The target is ADP-ribosyl cyclase/cyclic ADP-ribose hydrolase from Myrtoideae, possibly just one domain of it.

Target sequence: MANSQYQVFLNFRGPDTHYAFTDHLYHGLKDVGVRVFRDDKELPEGEKFGGNLLSAIDNSMIYIPIFSQTYASSIWCLRELAHIVENVSRSNGRKSILPIFFNVEPEDVKLRTSLYKDALLERENKFSGEVEKWREALAEVGKILGWNVKRDQ

Starting nanobody binder, numbered sequentially along the chain: QVQLQESGGGLVQAGGSLRLSCAASGTSYFYLFMGWYRQAPGKEREFVATIFWGGITDYADSVKGRFTISRDNAKNTVYLQMNSLKPEDTAVYYCAVVVLSRDEYYMAKPYWGQGTQVTVSS

The two are predicted to dock like this:
């Protein structure tokens, strides 16, 4: 079995999460020598989804989407998630998704409340071909038993 | 607070086998990552094997095909089955975990065991 470039890929919206929770998750994994991918920079909406980012997703074993209040407002988070779901579906169980629900509920991710649903509606005209894939990815991942995190309720 | 208790080390002849165990204790924790590392005298600690939540495993090239990591979720225990041991496998083996906790401000923490000696004689 070939070594993956990364053991863990973090998929998250930087402005919501990278200060405390995502930073501690990243460093906790790095402290025990886990190869973790964390891309702290969002690309402009006109940039191609590819290059190092696609390679990092393709060459990872565990995917941790960290769902947050404004996650679905990031087309890059959504594009990454759709690509992650494709990778896992083709992996024959060799890859896995662990969703973390950070101050959101699985029901928000499944598009049963307005939180993510409205964000996708705002994107339908501009990204019509992709929004269907994003809905499918969110619904699929939102069903996965994951880890709920609440802070400062 | 997570506490780790390692066992199963010892002296074995080359070609032999050992099984290491690491029992993790603590309530309200989700064990995202459980793994084994080793450190030989005068060398840096190196990765040996890991098992993630959901059962995905990874191994260092030097142990692939000889070592098998497994996990008993009911006991929160990770095992390292070491077969076809070589003198080069002589080291202190450390258990490490990364946990997620619902009850703490800092949710992801690494913990290390105290280590167990494995000595492989020729």
């Amino acid at each position: 079995m070939a070594n993956s470039q990364y053991q863990v890929f973090l998929n998250f919206r930087g402005p919501d999460t990278h200060y405390a929770f995502t930073d501690h998750l990243y460093h906790g994994l790095k402290d025990v020598g886990v190869r973790v991918f964390r891309d702290d920079k969002e690309l402009p909406e006109g940039e191609k989804f590819g290059g190092n980012l696609l390679s990092a997703i393709d060459n990872s074993m565990i995917y941790i989407p960290i769902f947050s209040q404004t996650y679905a407002s990031s087309i890059w988070c959504l594009r990454e998630l759709a690509h992650i779901v494709e990778n896992v579906s083709r992996s024959n169980g060799r890859k896995s998704i662990l969703p973390i629900f950070f101050n959101v509920e699985p029901e928000d991710v499944k598009l049963r409340t307005s939180l993510y649903k409205d964000a996708l509606l705002e994107r339908e005209n501009k990204f019509s071909g992709e929004v269907e894939k994003w809905r499918e990815a969110l619904a699929e991942v939102g069903k996965i038993l994951g880890w709920n995190v609440k802070r400062d309720q | 607070q997570v506490q780790l208790q390692e066992s199963g080390g010892g002296l074995v002849q080359a070609g032999g086998s050992l099984r290491l165990s690491c029992a993790a204790s603590g309530t309200s924790y989700f064990y995202l990552f459980m793994g084994w590392y080793r450190q030989a005298p005068g060398k840096e600690r190196e990765f040996v094997a890991t098992i993630f939540w959901g059962g995905i495993t990874d191994y260092a090239d030097s142990v692939k095909g000889r070592f098998t990591i497994s996990r008993d979720n009911a006991k929160n225990t990770v095992y390292l089955q070491m077969n076809s041991l070589k003198p080069e496998d002589t080291a202190v083996y450390y258990c490490a975990v990364v946990v997620l906790s619902r009850d703490e401000y800092y949710m992801a923490k690494p913990y290390w065991g105290q280590g167990t000696q494995v000595t492989v004689s020729s």

All structures and outcomes here are computed predictions, not experimental measurements.

## Design 1: position 33

The binder's Phe33, in CDR1, rests against the target's Val32 and Val34. What does Phe33→Trp do?

Result: The design is less likely to bind, by the model. Tryptophan keeps target Val34 but loses Val32, as does the binder's Ala96. The larger ring probably fits this patch poorly, and the starting design remains the running best.

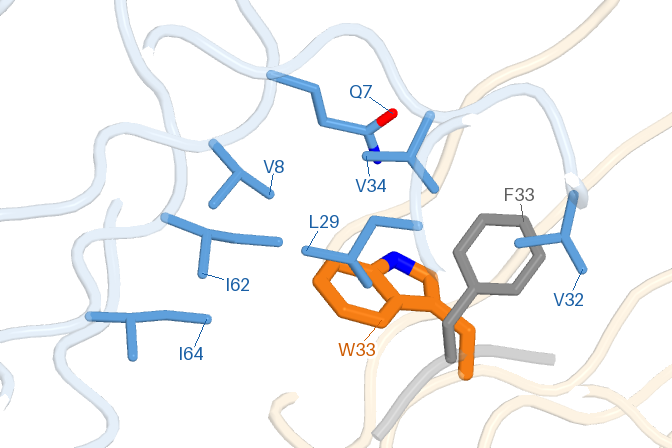
Phe33→Trp near target Val32 and Val34, with the old side chain gray, the new one orange and target residues blue. Each close-up shows one of several predicted models, with close polar atoms joined by dashes; the discussion ignores those that don't recur across predictions.

## Design 2: positions 56 and 58

In CDR2, Ile56 touches target Ile62, Arg94, Lys95 and Ser96. Asp58 hydrogen-bonds to target Gln7, forms a salt bridge with Arg35 and touches Met61. How do Ile56→Arg and Asp58→Lys fare together?

Result: The pair is predicted to boost binding and becomes the running best. The binder repositions, and Arg56 hydrogen-bonds to target Ser96 and the backbone of Gly93 and Arg94, while Lys58 finds no lasting partner. Arginine's reach and hydrogen-bond donors may suit this loop, though neither substitution is tested alone.

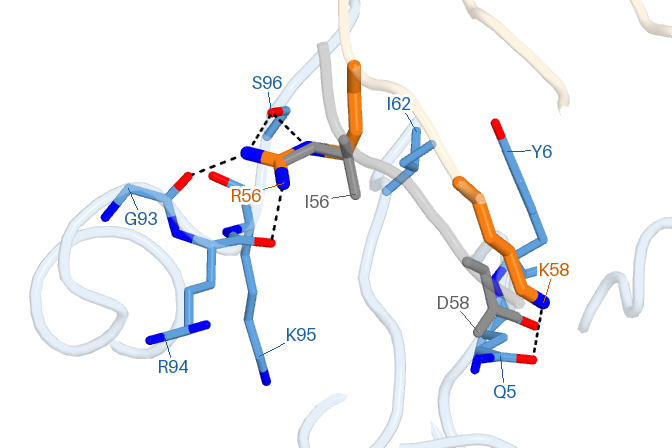
Ile56→Arg and Asp58→Lys, with target Ile62 and Gly93 to Ser96.

## Design 3: positions 30 and 51

Phe30, in CDR1, lies against target Trp147, while Ile51, in CDR2, has no regular contact with the target. What follows from Phe30→Tyr with Ile51→Thr?

Result: This is expected to be a much weaker binder than the running best. Tyr30 still meets target Trp147, Thr51 stays out of contact, and the binder's Tyr106 loses target Val149 and Arg151. The contacts do not clearly explain so large a drop.

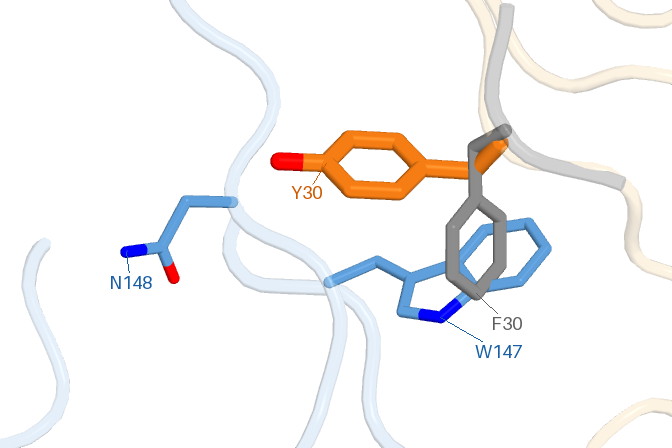
Phe30→Tyr beside target Trp147 and Asn148.

## Design 4: position 110

Pro110, in CDR3, sits against Gly28 and Asp31 on a target helix. How does Pro110→Ser compare?

Result: Superior by the score, it becomes the running best. Serine keeps both contacts and hydrogen-bonds to target Asp31, which proline cannot do. The binder's Arg102 and Met107 also gain hydrogen bonds, to target Lys150 and His24. A small donor probably suits the carboxylate, and removing proline may let the loop settle.

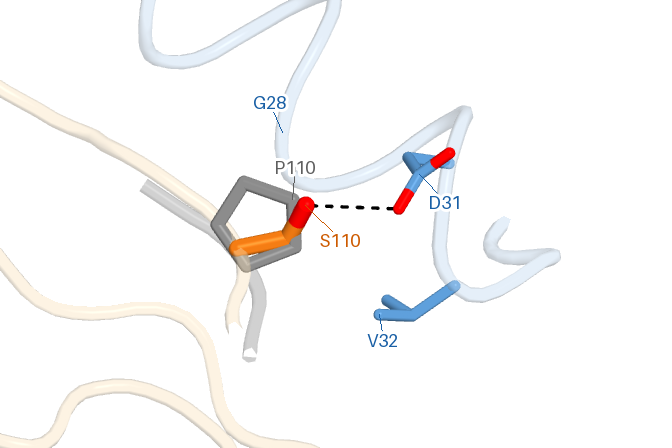
Pro110→Ser with target Gly28, Asp31 and Val32.

## Design 5: positions 54 and 100

Gly54, in CDR2, only grazes target Leu98. Leu100, in CDR3, nestles among the target's Phe21, Ile100 and Trp147. What is the effect of Gly54→Asp with Leu100→Ile?

Result: The design is more likely to bind, by the model, and both substitutions are carried forward. Asp54 hydrogen-bonds to target Ser96. The binder's Ile100 keeps leucine's partners, adds target Leu25 and makes a backbone hydrogen bond to Trp147. A new polar anchor, a closer hydrophobic fit or both could account for the gain.

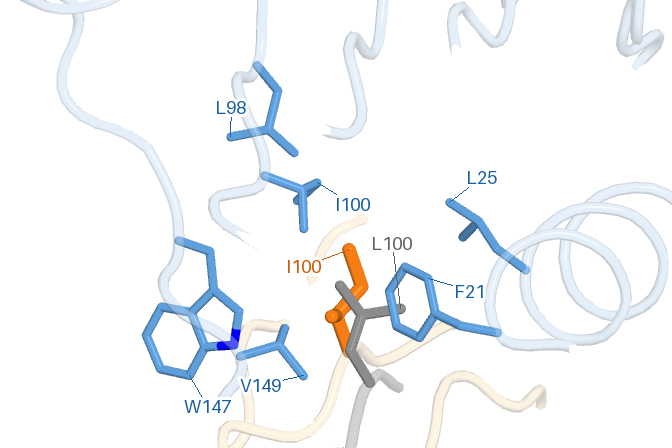
Leu100→Ile among target Phe21, Leu25, Ile100 and Trp147.

## Design 6: position 53

Trp53, in CDR2, covers the target strand residues Ile62, Ser96, Ile97 and Leu98. What happens with Trp53→Arg?

Result: The substitution is predicted to diminish binding sharply. Arginine holds none of those contacts, and the binder's Phe30 loses target Leu98. A flexible, charged chain is probably a poor replacement for a broad ring on this largely nonpolar surface.

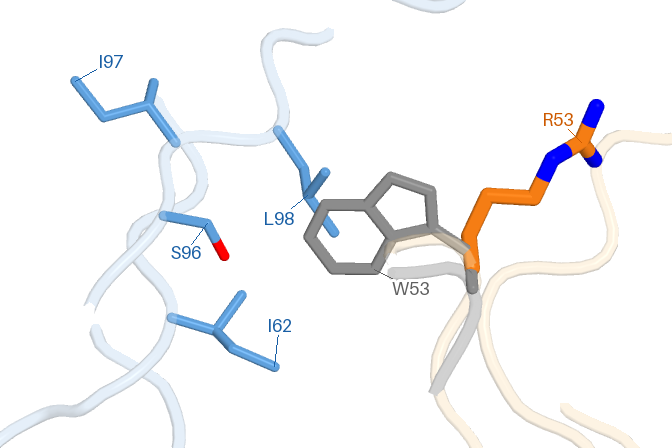
Trp53→Arg with target Ile62, Ser96, Ile97 and Leu98.

## Design 7: positions 30 and 98

Phe30 now touches target Leu98 as well as Trp147. Val98, in CDR3, meets Gly28, Leu29 and Val32 on the target helix. How do Phe30→Tyr and Val98→Ile perform?

Result: The design is far inferior by the score. Ile98 keeps valine's partners, but Tyr30 loses target Leu98, the binder sits differently, and its Phe52 leaves target Val8 and Val34. Extra bulk at either position may displace the binder.

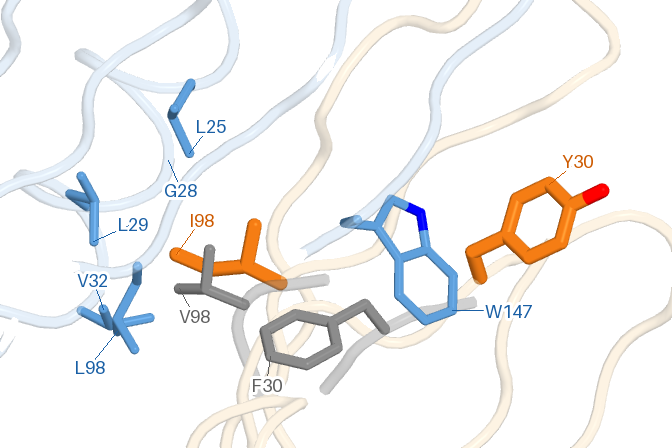
Val98→Ile and Phe30→Tyr, with target Gly28, Leu29, Val32, Leu98 and Trp147.

## Design 8: position 58

Lys58 makes only glancing contact with target Gln7. What does Lys58→Met change?

Result: A much weaker binder is expected. Methionine settles against target Gln7, but the binder's Phe52 loses target Val8 and Val34. This position may prefer a charged side chain, as both aspartate and lysine provide, although its own contacts do not explain the drop.

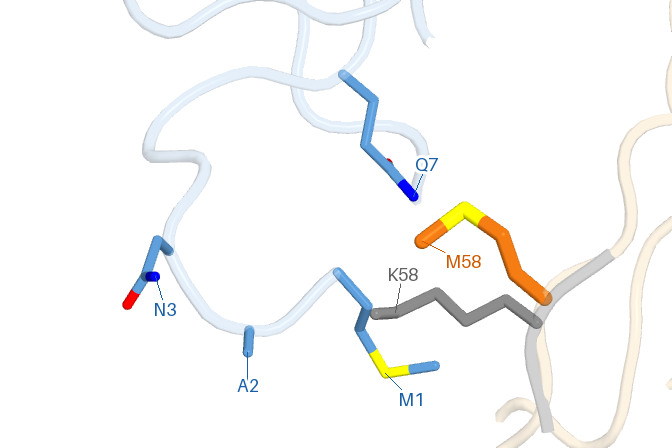
Lys58→Met near target Gln7 and Met1 to Asn3.

## Design 9: position 101

Ser101, in CDR3, hydrogen-bonds through its backbone to target Trp147. How does Ser101→Ala fare?

Result: Predicted binding is essentially unchanged, and the running best stays. Alanine makes the same backbone bond, which suggests the hydroxyl contributes little.

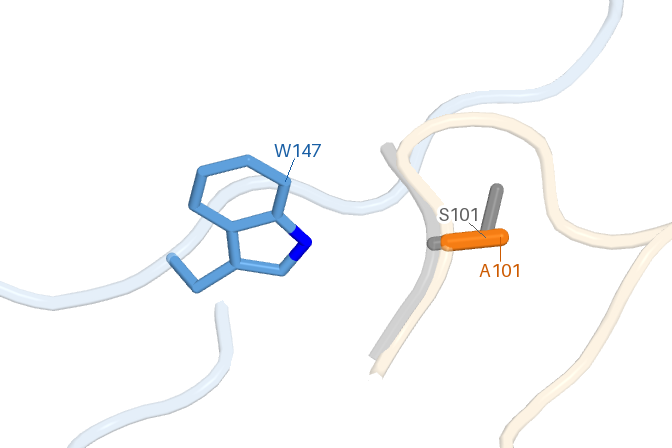
Ser101→Ala beside target Trp147.

## Design 10: position 32

The binder's Leu32, in CDR1, reaches target Leu29 and Ile64. What comes of Leu32→Val?

Result: By the model, the design is less likely to bind. Valine touches target Leu98 instead of those two residues. Being one carbon shorter, it probably cannot reach as far into the hydrophobic patch.

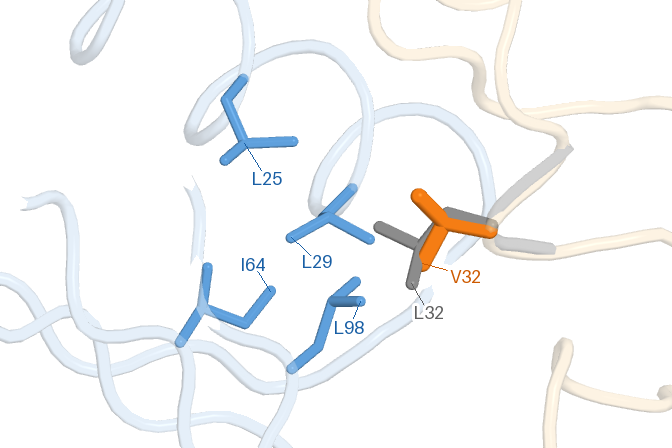
Leu32→Val with target Leu29, Ile64 and Leu98.

## Design 11: position 53

Trp53 spans target Ile62 and Ser96 to Leu98. How does Trp53→Ile compare?

Result: It is inferior by the score. Isoleucine gives up all four partners and meets target Trp147, which the binder's Ile100 no longer touches. The drop is smaller than with arginine, suggesting that nonpolar character helps but the ring's breadth matters too.

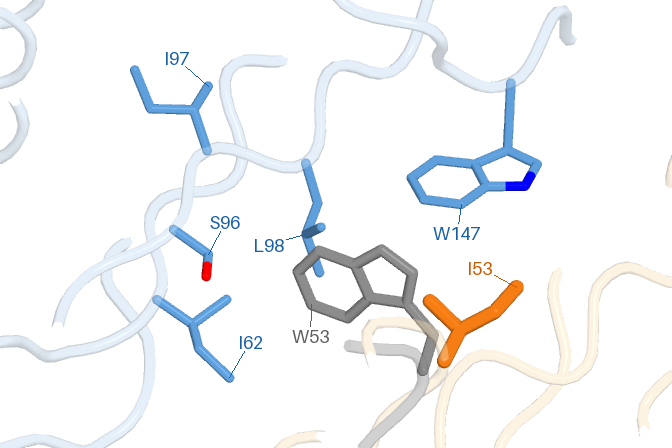
Trp53→Ile with target Ile62, Ser96 to Leu98 and Trp147.

## Design 12: positions 96 and 104

In CDR3, Ala96 just brushes target Val32. Glu104 touches target Phe102, hydrogen-bonds to Asn103 and the Lys150 backbone, and forms a salt bridge with Arg151. What do Ala96→Ile and Glu104→Met do?

Result: Together they are predicted to diminish binding. Ile96 contacts target Val32 more fully, but the binder's Ser110 loses target Asp31. Met104 keeps the backbone bond and adds nonpolar contact, yet forfeits the salt bridge and the Asn103 bond. Crowding near the helix or the lost polar pairings could be responsible.

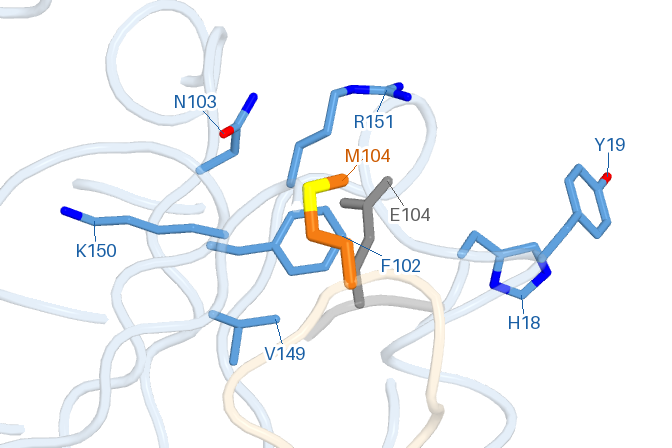
Glu104→Met with target Phe102, Asn103 and Val149 to Arg151.

## Design 13: position 33

Phe33 still lies against target Val32 and Val34. What is the outcome of Phe33→Pro?

Result: The design is far less likely to bind, by the model, which cannot place it reliably on the target. Its contacts are therefore unknown. Proline removes the aromatic ring and may also distort the backbone.

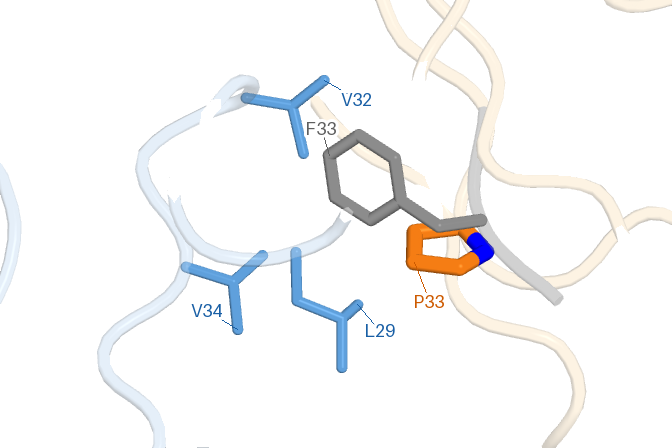
Phe33→Pro laid onto the earlier design's pose, with target Leu29, Val32 and Val34.

## Design 14: positions 103 and 108

In CDR3, Asp103 sits near the similarly charged target Asp152, and Ala108 touches target Leu25. How do Asp103→Tyr and Ala108→Gln perform?

Result: The design is about level by the score and is not carried forward. Tyr103 lies against target Lys150, while Gln108 reaches target Phe21, His24 and Leu25. The added contacts may be worth little, or the two effects may cancel.

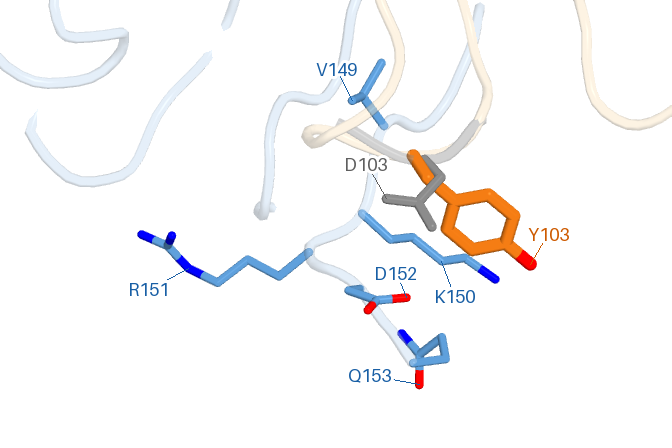
Asp103→Tyr beside target Val149 to Gln153.

## Design 15: positions 30 and 102

Phe30 contacts target Leu98 and Trp147. Arg102, in CDR3, touches target Trp147 and Gln153 and shares a backbone hydrogen bond with Lys150. What follows from Phe30→Tyr with Arg102→Thr?

Result: This is expected to be a weaker binder. Tyr30 loses target Leu98 but hydrogen-bonds to the Asn148 backbone, and Thr102 only skims target Lys150. Binder positions 100 and 101 lose their backbone bonds to target Trp147, so CDR3 probably loosens. All three designs with Tyr30 fall behind, but each carries a second substitution.

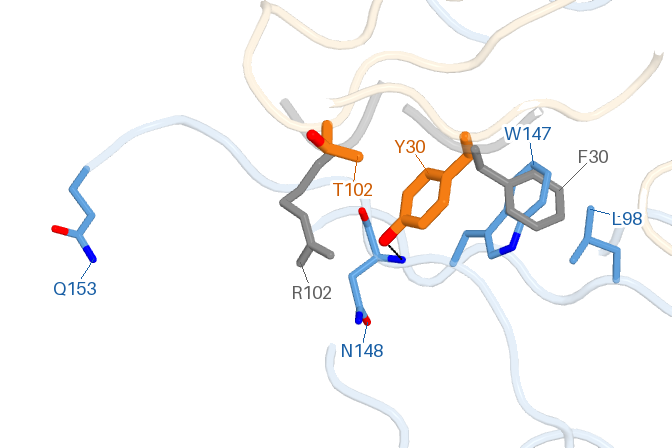
Arg102→Thr and Phe30→Tyr, with target Leu98, Trp147, Asn148 and Gln153.

## Design 16: position 103

Asp103 remains close to the negative charge of target Asp152. What does Asp103→Lys do?

Result: Predicted binding hardly moves, and the running best stays. Lysine makes only light contact along target Val149 to Gln153. Since reversing the charge changes so little, any repulsion at this position is probably minor.

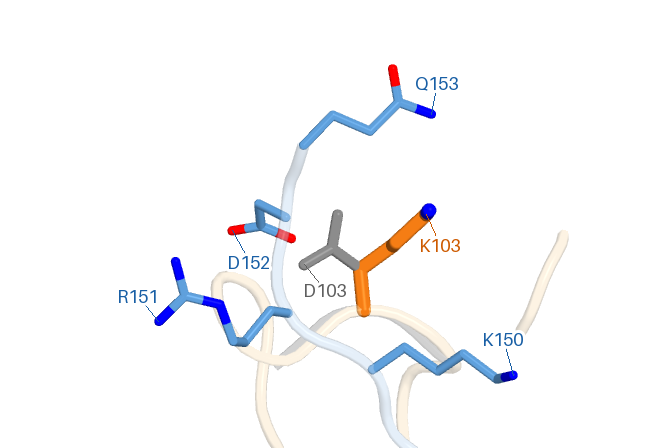
Asp103→Lys with target Lys150 to Gln153.

## What this target wants

Design 5 is the best overall, carrying Gly54→Asp, Ile56→Arg, Asp58→Lys, Leu100→Ile and Pro110→Ser. It is expected to be a much stronger binder than the starting design, and its interface is predicted with confidence.

Final sequence: QVQLQESGGGLVQAGGSLRLSCAASGTSYFYLFMGWYRQAPGKEREFVATIFWDGRTKYADSVKGRFTISRDNAKNTVYLQMNSLKPEDTAVYYCAVVVISRDEYYMAKSYWGQGTQVTVSS

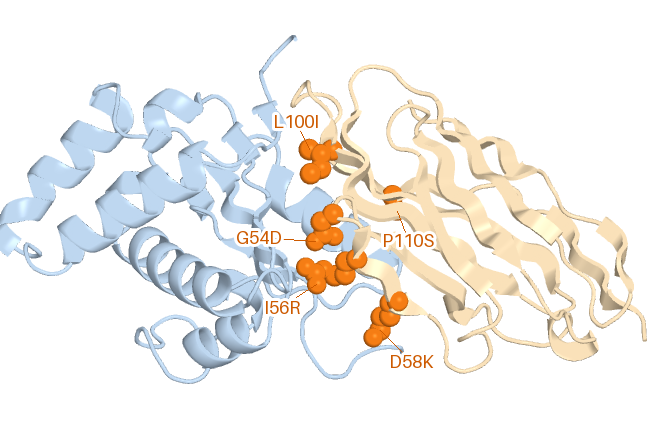
The whole final complex, target pale blue and binder pale orange, with side chains that differ from the start as orange spheres.

The predictions favor a closely fitted hydrophobic center: the binder's Phe33 on target Val32 and Val34, Leu32 reaching target Leu29 and Ile64, and Trp53 across target Ile62 and Ser96 to Leu98. The binder's Phe30, Phe52, Val98 and Ile100 complete it, though none is tested alone.

Around that center, they favor hydrogen bonds, most clearly from the binder's Ser110 to target Asp31. Paired substitutions also support Asp54 and Arg56 at target Ser96, and keeping Arg102 and Glu104 by the target's Lys150 and Arg151. CDR3's backbone bonds to target Trp147 appear worth preserving, while binder positions 101 and 103 tolerate the replacements tried.

The predictions argue against replacing Phe33 or Trp53, shortening Leu32, placing methionine at binder position 58 and, less certainly, tyrosine at 30.